The target was a nucleotidyltransferase from Eubacteriales.

Target sequence: MKKFEHYCSNLNVLSRAGQEDLTNEFIIGGIIDKFHIQFELGWKVLKELLKYEGRQEGNTGSPREILKAAYSIYGFLDEEIWLSMLKSRNSMTNIYDGIEAQKLVHVILDSYIPEFIRLRDNLQKRYPSLVETL

Starting nanobody, numbered sequentially rather than by an antibody scheme: QVQLQESGGGLVQPGGSLRLSCAASGSTLSRYINGWYRQVPGKERELVATIGVNGRTEFADSARGRFTISRGNAKNTVYLQMNNLKPEDTAVYYCWSLSPLDLDDFTWGQGTQVTVSS

Co-folded model of the target and the binder:
């Protein structure tokens, strides 16, 4: 699955974010950008898997509907964290330089990156031939 | 509602040490991301140190190697140990608390003055 390959590639970079100078505005901006890409790849991977599993929810374009359906099938997902990611991705009025951006980076490091890694590891385990061919 | 109270600030000579405390009520700090900002008058607040829910710590370059951050869960308190203080460390230090699930669940303390002067 090309989407899963991109998911893993972007995550390899994002997962090292905590090693950078998190007071640097360009580093903060880069982490937030990579989070947005990672989240988009994540829910779209789940959408393709729902279609692969024959679920009608996989035909919708709504991230919220995809995440809800995915949670019911994939017990390893932390629904609360994924909904928090969606809220963070959808909230543009509070994300700017300084304190608000640093707050998001802290949540990305503490909550979101571990959940992205958990998704990667569980999908590799459940779908070993699918992720190998893509 | 989380409420935060800082203590431990004061006047110290260059090279000296201070330990700041941030006591919380209304929540359990071990379930939150915590840290310290500082503010020099006329400038924006800047990050000093962070401690995550999982205990991961992070520091501004100006603080790395001189400061440590820790959490005392029994006392529901976050500490900032500041060693080898320099005049440029002079600022008001604010502790803060942030939900790892909700950016709107964010609280500042009232601040404590640190002055490094000979």
């Amino acid at each position: 699955m090309k989407k899963f390959e991109h998911y893993c590639s972007n995550l390899n970079v994002l997962s090292r974010a905590g090693q950078e100078d998190l007071t640097n505005e360009f580093i903060i901006g880069g982490i937030i950008d990579k989070f947005h890409i990672q989240f988009e790849l994540g829910w779209k991977v789940l959408k393709e898997l729902l279609k692969y599993e024959g679920r009608q929810e996989g035909n919708t374009g709504s991230p919220r509907e995809i995440l809800k359906a995915a949670y019911s099938i994939y017990g390893f997902l932390d629904e609360e964290i994924w909904l928090s990611m969606l809220k963070s991705r959808n909230s543009m009025t509070n994300i700017y330089d300084g304190i608000e951006a640093q707050k998001l980076v802290h949540v990305i490091l503490d909550s979101y990156i571990p959940e992205f890694i958990r998704l990667r590891d569980n999908l590799q385990k459940r779908y070993p031939s699918l992720v190998e061919t893509l | 509602q989380v409420q935060l109270q800082e203590s431990g600030g004061g006047l110290v000579q260059p090279g000296g040490s201070l330990r700041l405390s941030c006591a919380a009520s209304g929540s359990t700090l071990s379930r939150y991301i915590n840290g310290w900002y500082r503010q020099v008058p006329g400038k924006e607040r800047e990050l000093v140190a962070t401690i995550g829910v999982n205990g991961r710590t992070e520091f501004a370059d100006s603080a790395r190697g001189r400061f440590t951050i820790s959490r005392g869960n029994a006392k529901n308190t976050v500490y900032l140990q500041m060693n080898n203080l320099k005049p440029e460390d002079t600022a008001v230090y604010y502790c803060w608390s942030l939900s790892p699930l909700d950016l709107d669940d964010f609280t500042w303390g009232q601040g404590t003055q640190v002055t490094v002067s000979s």

All structures and binding outcomes described here were computed, and none was measured in an assay.

The binder replacement Leu101→Phe, in CDR3, came out behind the starting design in the prediction. Like leucine, phenylalanine lay against target Glu80 and Ile81 and made a backbone hydrogen bond to target Ser84. The ring found no new partner, and the contacts did not explain the decline. The starting design remained the baseline.

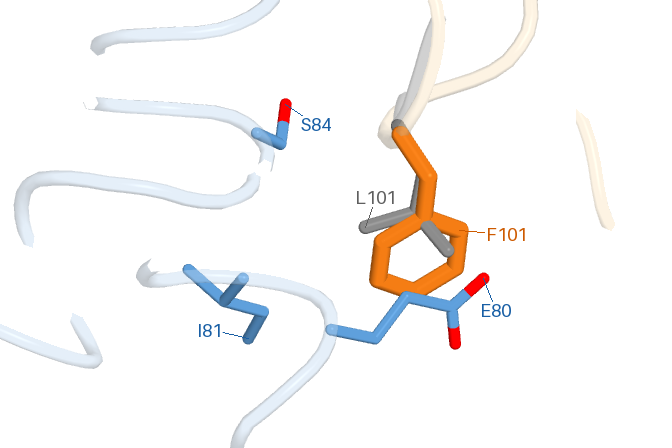
Binder Leu101→Phe, with the old side chain in gray, the new one in orange, and target Glu80, Ile81 and Ser84 in blue. Here and below, any dashes link polar atoms that lie close in one sampled model; the description keeps to bonds found in a majority of the models.

Ile33→Arg, in the binder's CDR1, was disfavored by the calculation. Isoleucine had rested against target His106, Val107 and Asp110. Arginine kept His106 and formed a salt bridge with Asp110, but left Val107. Binder Thr50 also lost target His106, and binder Val53 lost its packing and backbone hydrogen bond with Asp110. The long, charged side chain may have gained its salt bridge at the expense of CDR2.

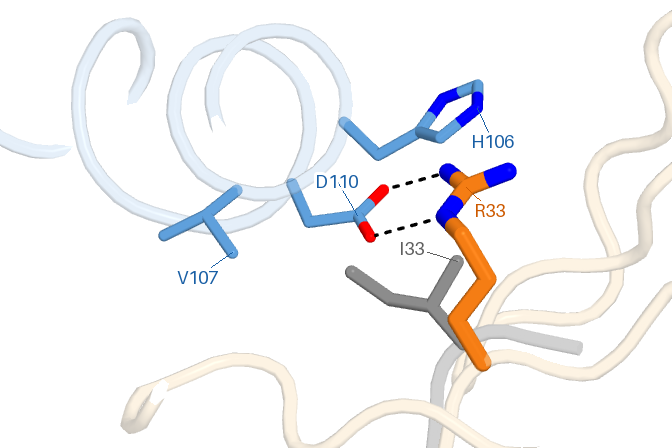
Binder Ile33→Arg beside target His106, Val107 and Asp110.

The Ile33→Thr mutant came out far behind the baseline. It could not be placed reliably on the target, so there were no new contacts to inspect. Threonine is branched like isoleucine but smaller and polar. Together with the arginine result, this suggested that the patch around target Val107 needed a hydrophobic partner.

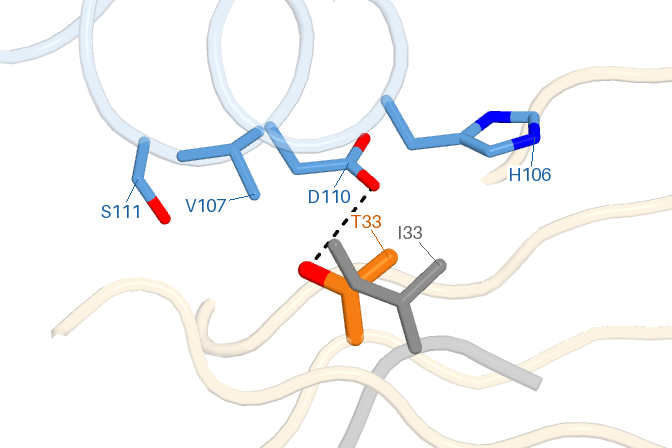
Binder Ile33→Thr with target His106, Val107, Asp110 and Ser111.

The calculation favored Glu58→His, in the binder's CDR2. Histidine retained glutamate's contact with target Leu22 and added a hydrogen bond to the backbone of target Gly18. That bond may have helped, as may the removal of a negative charge near the target loop carrying Glu20 and Asp21. This mutant became the baseline.

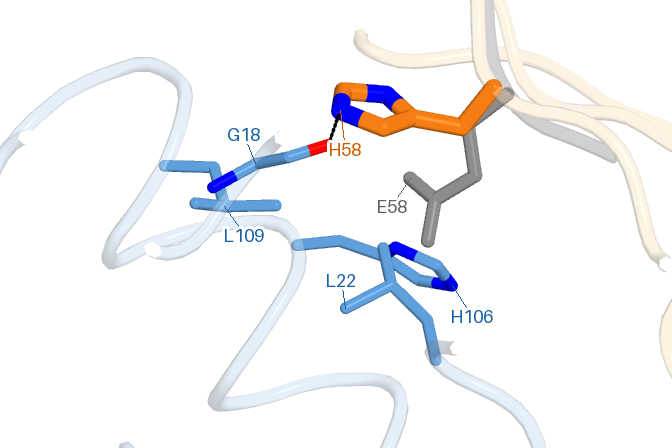
Binder Glu58→His among target Gly18, Leu22, His106 and Leu109.

A mutant combining Gly52→Ser and Val53→Gln in CDR2 with Leu98→Tyr and Phe106→Gln in CDR3 was strongly disfavored. It yielded no trustworthy model of the complex. In the baseline, binder Gly52 had grazed target Asp110, while binder Val53 held that residue through packing and a backbone hydrogen bond. Binder Leu98 had covered target Lys103 and Val107, and binder Phe106 also lay against Lys103. More polar side chains may have spoiled this packing, but no single replacement could be blamed.

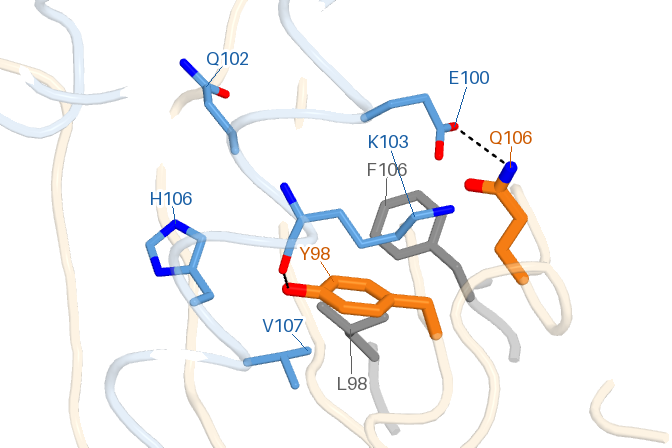
Binder Leu98→Tyr and Phe106→Gln near target Gln102, Lys103, His106 and Val107.

Ile33→Asn, Thr50→His, Ser99→Met and Leu103→Ile, spread across the binder's three CDRs, together fell far behind in the prediction. No dependable binding arrangement emerged. Previously, binder Thr50 had leaned on target His106, binder Ser99 had skimmed target Val107, and binder Leu103 had nestled against target Lys103, Leu104 and Val107. A cost from polar Asn33 would fit the earlier mutants at that position, although its share was not isolated.

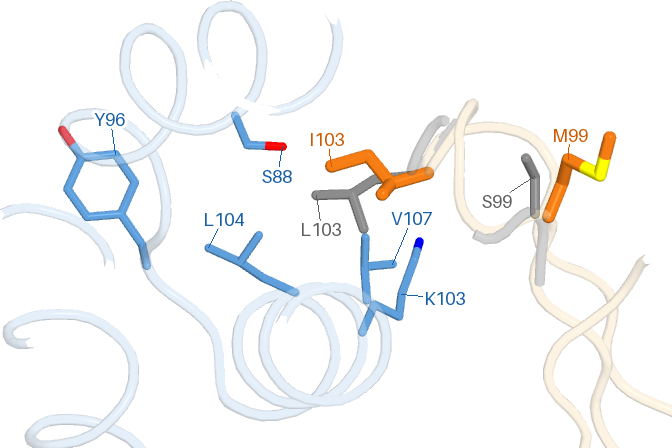
Binder Leu103→Ile and Ser99→Met near target Lys103, Leu104 and Val107.

The calculation strongly disfavored the binder combination Gly52→Arg, Val53→Gln, Trp96→Ser and Pro100→Trp. In CDR2, Arg52 reached target Leu109 and formed a salt bridge with target Asp110, while Gln53 kept the backbone hydrogen bond to Asp110 without valine's packing. In CDR3, Trp100 preserved the backbone bond to target Ser111 and added packing against it and target Ile81. However, Ser96 lacked tryptophan's contact with target His106, and binder Leu47 left His106 and met target Gln102. Uncovering His106 may have outweighed the gains, though the individual effects could not be separated.

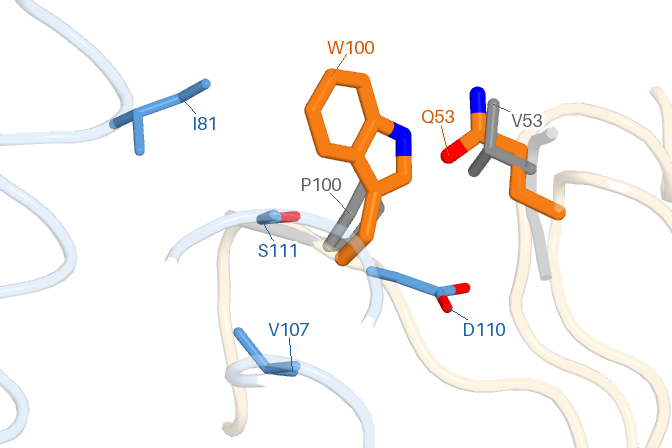
Binder Pro100→Trp and Val53→Gln with target Ile81, Val107, Asp110 and Ser111.

Leu101→Ile, in CDR3, came out about level with the baseline and was not kept. Isoleucine maintained the contact with target Glu80 and the backbone hydrogen bond to target Ser84, but no longer reached target Ile81. That packing therefore seemed dispensable at this position.

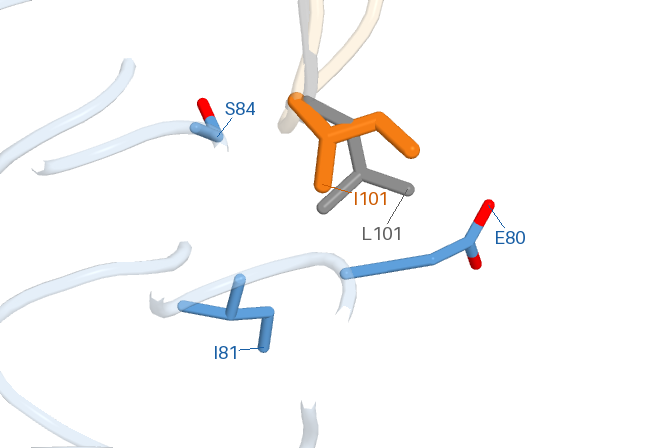
Binder Leu101→Ile beside target Glu80, Ile81 and Ser84.

Leu98→Asp, also in CDR3, put the binder far behind in the prediction. The mutant had no credible placement on the target. Leucine had packed against target Lys103 and Val107, and although aspartate could in principle pair with the lysine, it is shorter and costly to bury. This site probably depended on nonpolar contact with the valine and the lysine's hydrocarbon stem.

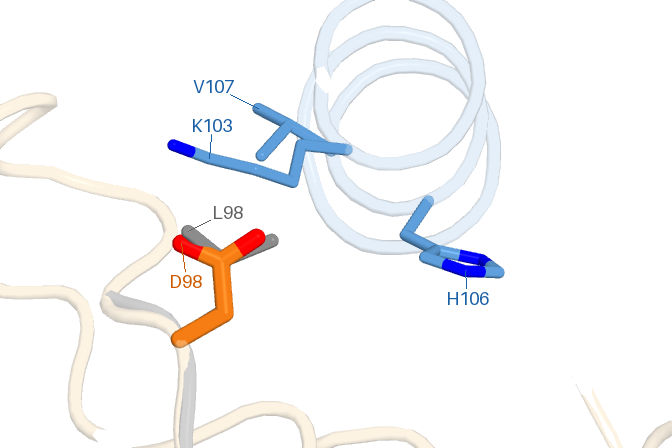
Binder Leu98→Asp, laid onto the earlier design's pose, with target Lys103, His106 and Val107.

The CDR3 mutant Pro100→Asp was disfavored. Proline had made a backbone hydrogen bond to target Ser111. Aspartate packed against target Ile81 and Ser111, hydrogen-bonded to Ser111 and made a backbone bond to target Ser84. Elsewhere, binder Arg31 gained a salt bridge with target Asp78, and binder Tyr37 a hydrogen bond to target His106. In exchange, binder Ile33 lost His106, binder Val53 lost its backbone bond to target Asp110, and binder His58 left target Leu22. Giving up proline's rigidity may have shifted the binder in a way the new polar contacts could not repay.

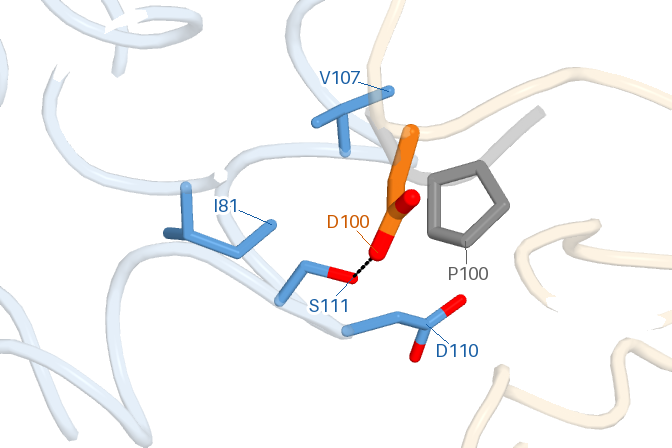
Binder Pro100→Asp with target Ile81, Val107, Asp110 and Ser111.

Gly52→Lys, in CDR2, came out far behind the baseline. Glycine had only brushed target Asp110, and lysine lay against target Leu109 without forming a salt bridge to the aspartate. These contacts did not account for so large a drop. The loop may have relied on glycine's small size or backbone freedom.

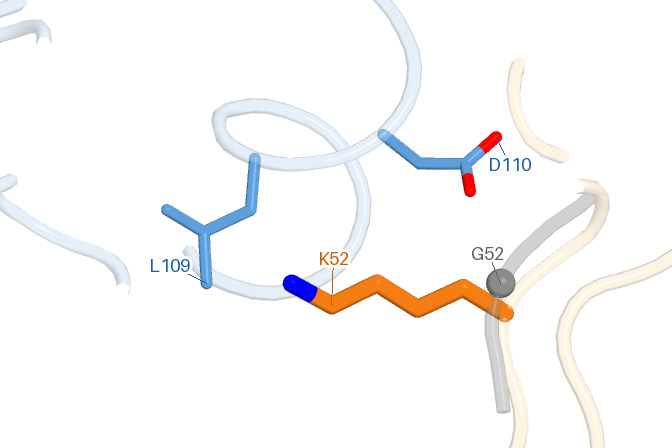
Binder Gly52→Lys beside target Leu109 and Asp110.

Trp96→Phe, at the base of CDR3, came out ahead in the prediction. The smaller ring still packed against target His106, and the binder's framework residue Tyr37 gained a hydrogen bond to the same histidine. Phenylalanine plausibly made room for that bond while preserving the aromatic contact. It joined His58 in the new baseline.

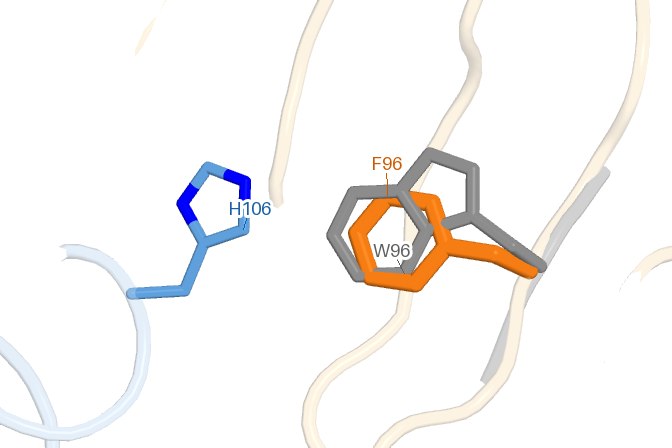
Binder Trp96→Phe next to target His106.

The binder mutant carrying Thr50→Tyr, Gly52→Arg, Val53→Asn and Asp102→Gly was heavily disfavored by the calculation. Its complex could not be modelled with confidence. The CDR2 replacements changed residues facing target His106 and Asp110, while the CDR3 replacement removed the carboxylate that had paired with target Lys87. Crowding in CDR2 and the loss of that salt bridge were both possible causes.

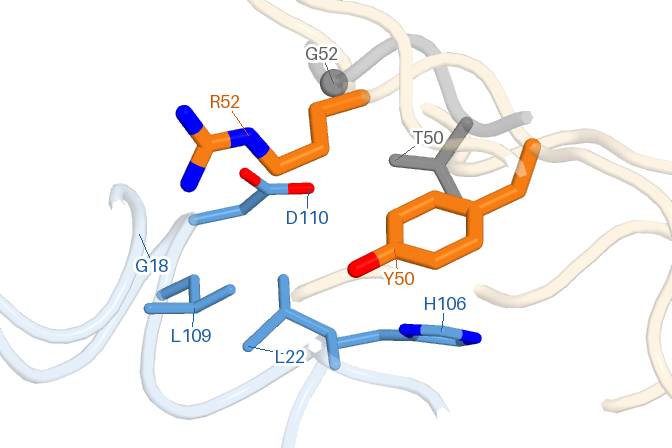
Binder Gly52→Arg and Thr50→Tyr near target Leu22, His106, Leu109 and Asp110.

Val53→Thr and Asn54→Arg in CDR2, made together with Leu101→Ile and Leu103→Thr in CDR3, were favored by the calculation. Binder Thr53, similar in shape to valine but bearing a hydroxyl, kept the packing and backbone bond with target Asp110 and added a further hydrogen bond to it. Binder Asn54 had scarcely met Asp110, whereas the longer Arg54 rested on target Pro114. Binder Ile101 kept target Glu80 and the backbone bond to target Ser84, but gave up packing against Ile81 and Ser84. Binder Thr103 still lay against target Lys103, Leu104 and Val107, without leucine's backbone bond to Lys103. The added contacts pointed to CDR2 as the source of the gain, though no mutant isolated it. All four replacements entered the baseline.

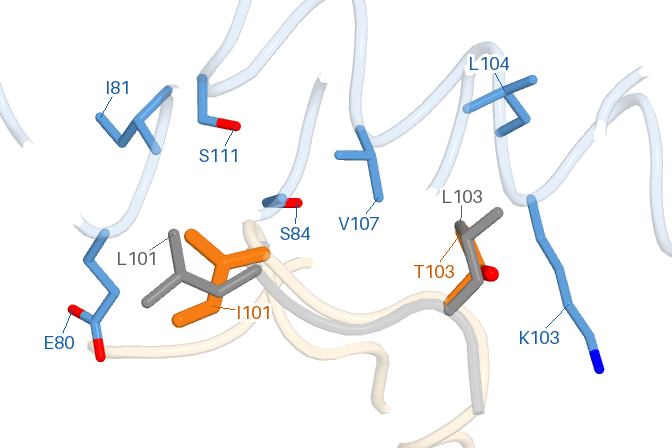
Binder Leu103→Thr and Leu101→Ile with target Glu80, Ile81, Ser84, Lys103, Leu104 and Val107.

With Arg54→Phe, Pro100→Lys, Ile101→Ser and Thr103→Ser, the binder came out far behind that baseline. Its Phe54 lost target Pro114 and only grazed target Asp110. In CDR3, Lys100 and Ser101 made glancing contact and lacked the backbone bonds to target Ser111 and Ser84, while Ser103 had no lasting partner. Binder Tyr37 also lost its packing against target Gln102. New contacts from binder His58 to target Gly18 and Leu109, and a salt bridge from binder Asp105 to target Lys103, did not compensate. The replacements seemed collectively to have loosened the middle of CDR3 from the target helices.

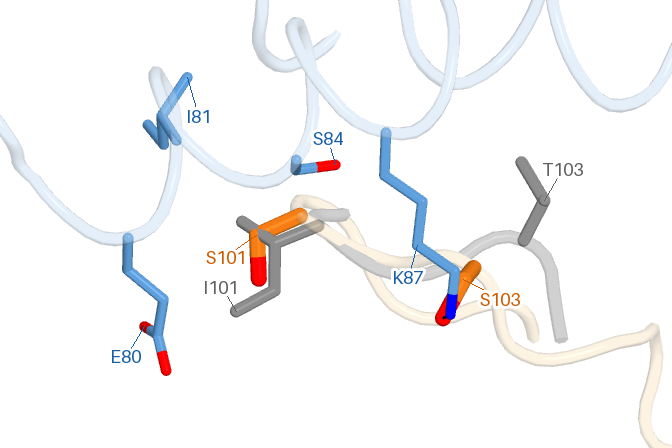
Binder Thr103→Ser and Ile101→Ser, with the old binder laid onto the new pose, near target Glu80, Ile81, Ser84 and Lys87.

The calculation strongly disfavored the binder mutant with Gly52→Lys, Leu98→Tyr, Asp102→Leu and Phe106→Leu. No convincing complex was predicted. Lys52 had already been costly on its own in an earlier baseline and may have been so again. The CDR3 replacements also removed the charge that paired with target Lys87 and reshaped the side chains covering target Lys103, His106 and Val107, with unknown individual effects.

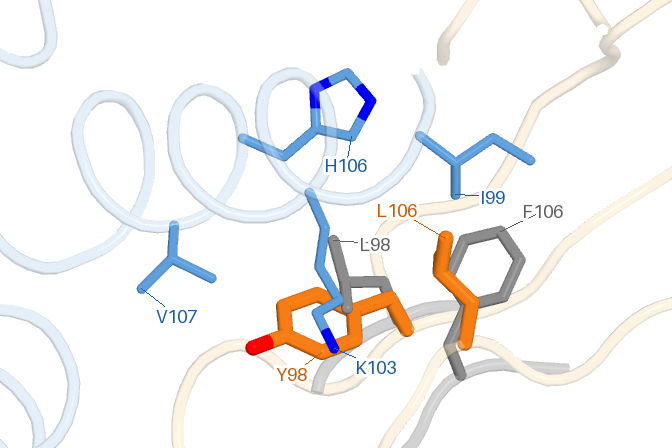
Binder Leu98→Tyr and Phe106→Leu with target Ile99, Lys103, His106 and Val107.

Thr103→Ile, in CDR3, left the prediction essentially unchanged, and threonine stayed in the baseline. Isoleucine packed against target Lys103 and Leu104 but lost target Val107. Both side chains branch close to the backbone, and their similar showing suggested that the hydroxyl was not essential.

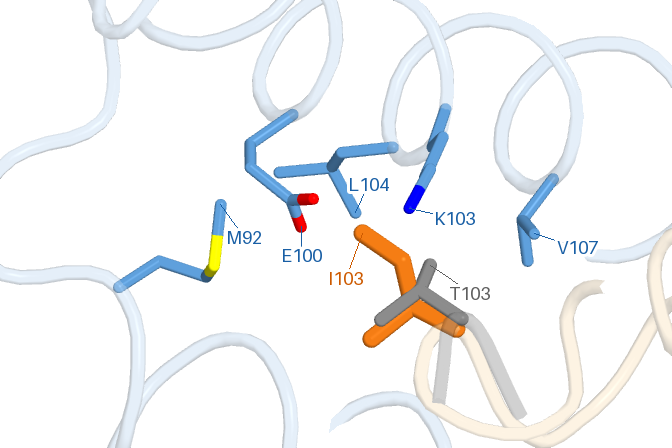
Binder Thr103→Ile near target Lys103, Leu104 and Val107.

The best design overall carried Val53→Thr, Asn54→Arg, Glu58→His, Trp96→Phe, Leu101→Ile and Leu103→Thr. It came out far ahead of the starting nanobody in predicted binding, and its interface was modelled with confidence.

Final sequence: QVQLQESGGGLVQPGGSLRLSCAASGSTLSRYINGWYRQVPGKERELVATIGTRGRTHFADSARGRFTISRGNAKNTVYLQMNNLKPEDTAVYYCFSLSPIDTDDFTWGQGTQVTVSS

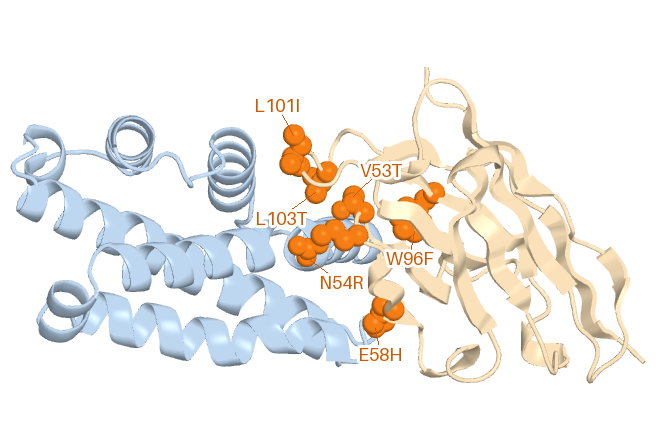
The whole final complex, with the target in pale blue, the binder in pale orange and the side chains that differ from the start as orange spheres.

Taken together, the predictions favored a binder that covered the target helix from Ile99 to Pro114 with nonpolar packing and well-placed hydrogen bonds. Binder Ile33 and Leu98, around target His106 and Val107, had the clearest need for hydrophobic side chains. Binder Tyr37, Leu47, Phe106 and Trp108 extended that surface, and threonine or isoleucine served about equally at binder position 103. In CDR2, the favored arrangement was glycine at 52, threonine at 53 bonding to target Asp110, and arginine at 54 against target Pro114, the last two supported only as part of a group. Histidine was preferred to glutamate at binder position 58, and phenylalanine to tryptophan at 96, although neither the His58 bond to target Gly18 nor the Phe96 contact with target His106 persisted in the final model. Further along CDR3, the favored binder kept Pro100 and an aliphatic residue at 101, with backbone bonds to target Ser111 and Ser84, and paired its Asp102 and Asp104 with target Lys87.

The predictions argued against polar or charged residues at binder position 33, aspartate at 98 or 100, a long side chain at 52 and phenylalanine at 101. They also disfavored mutants that gained a salt bridge while giving up established packing and backbone hydrogen bonds.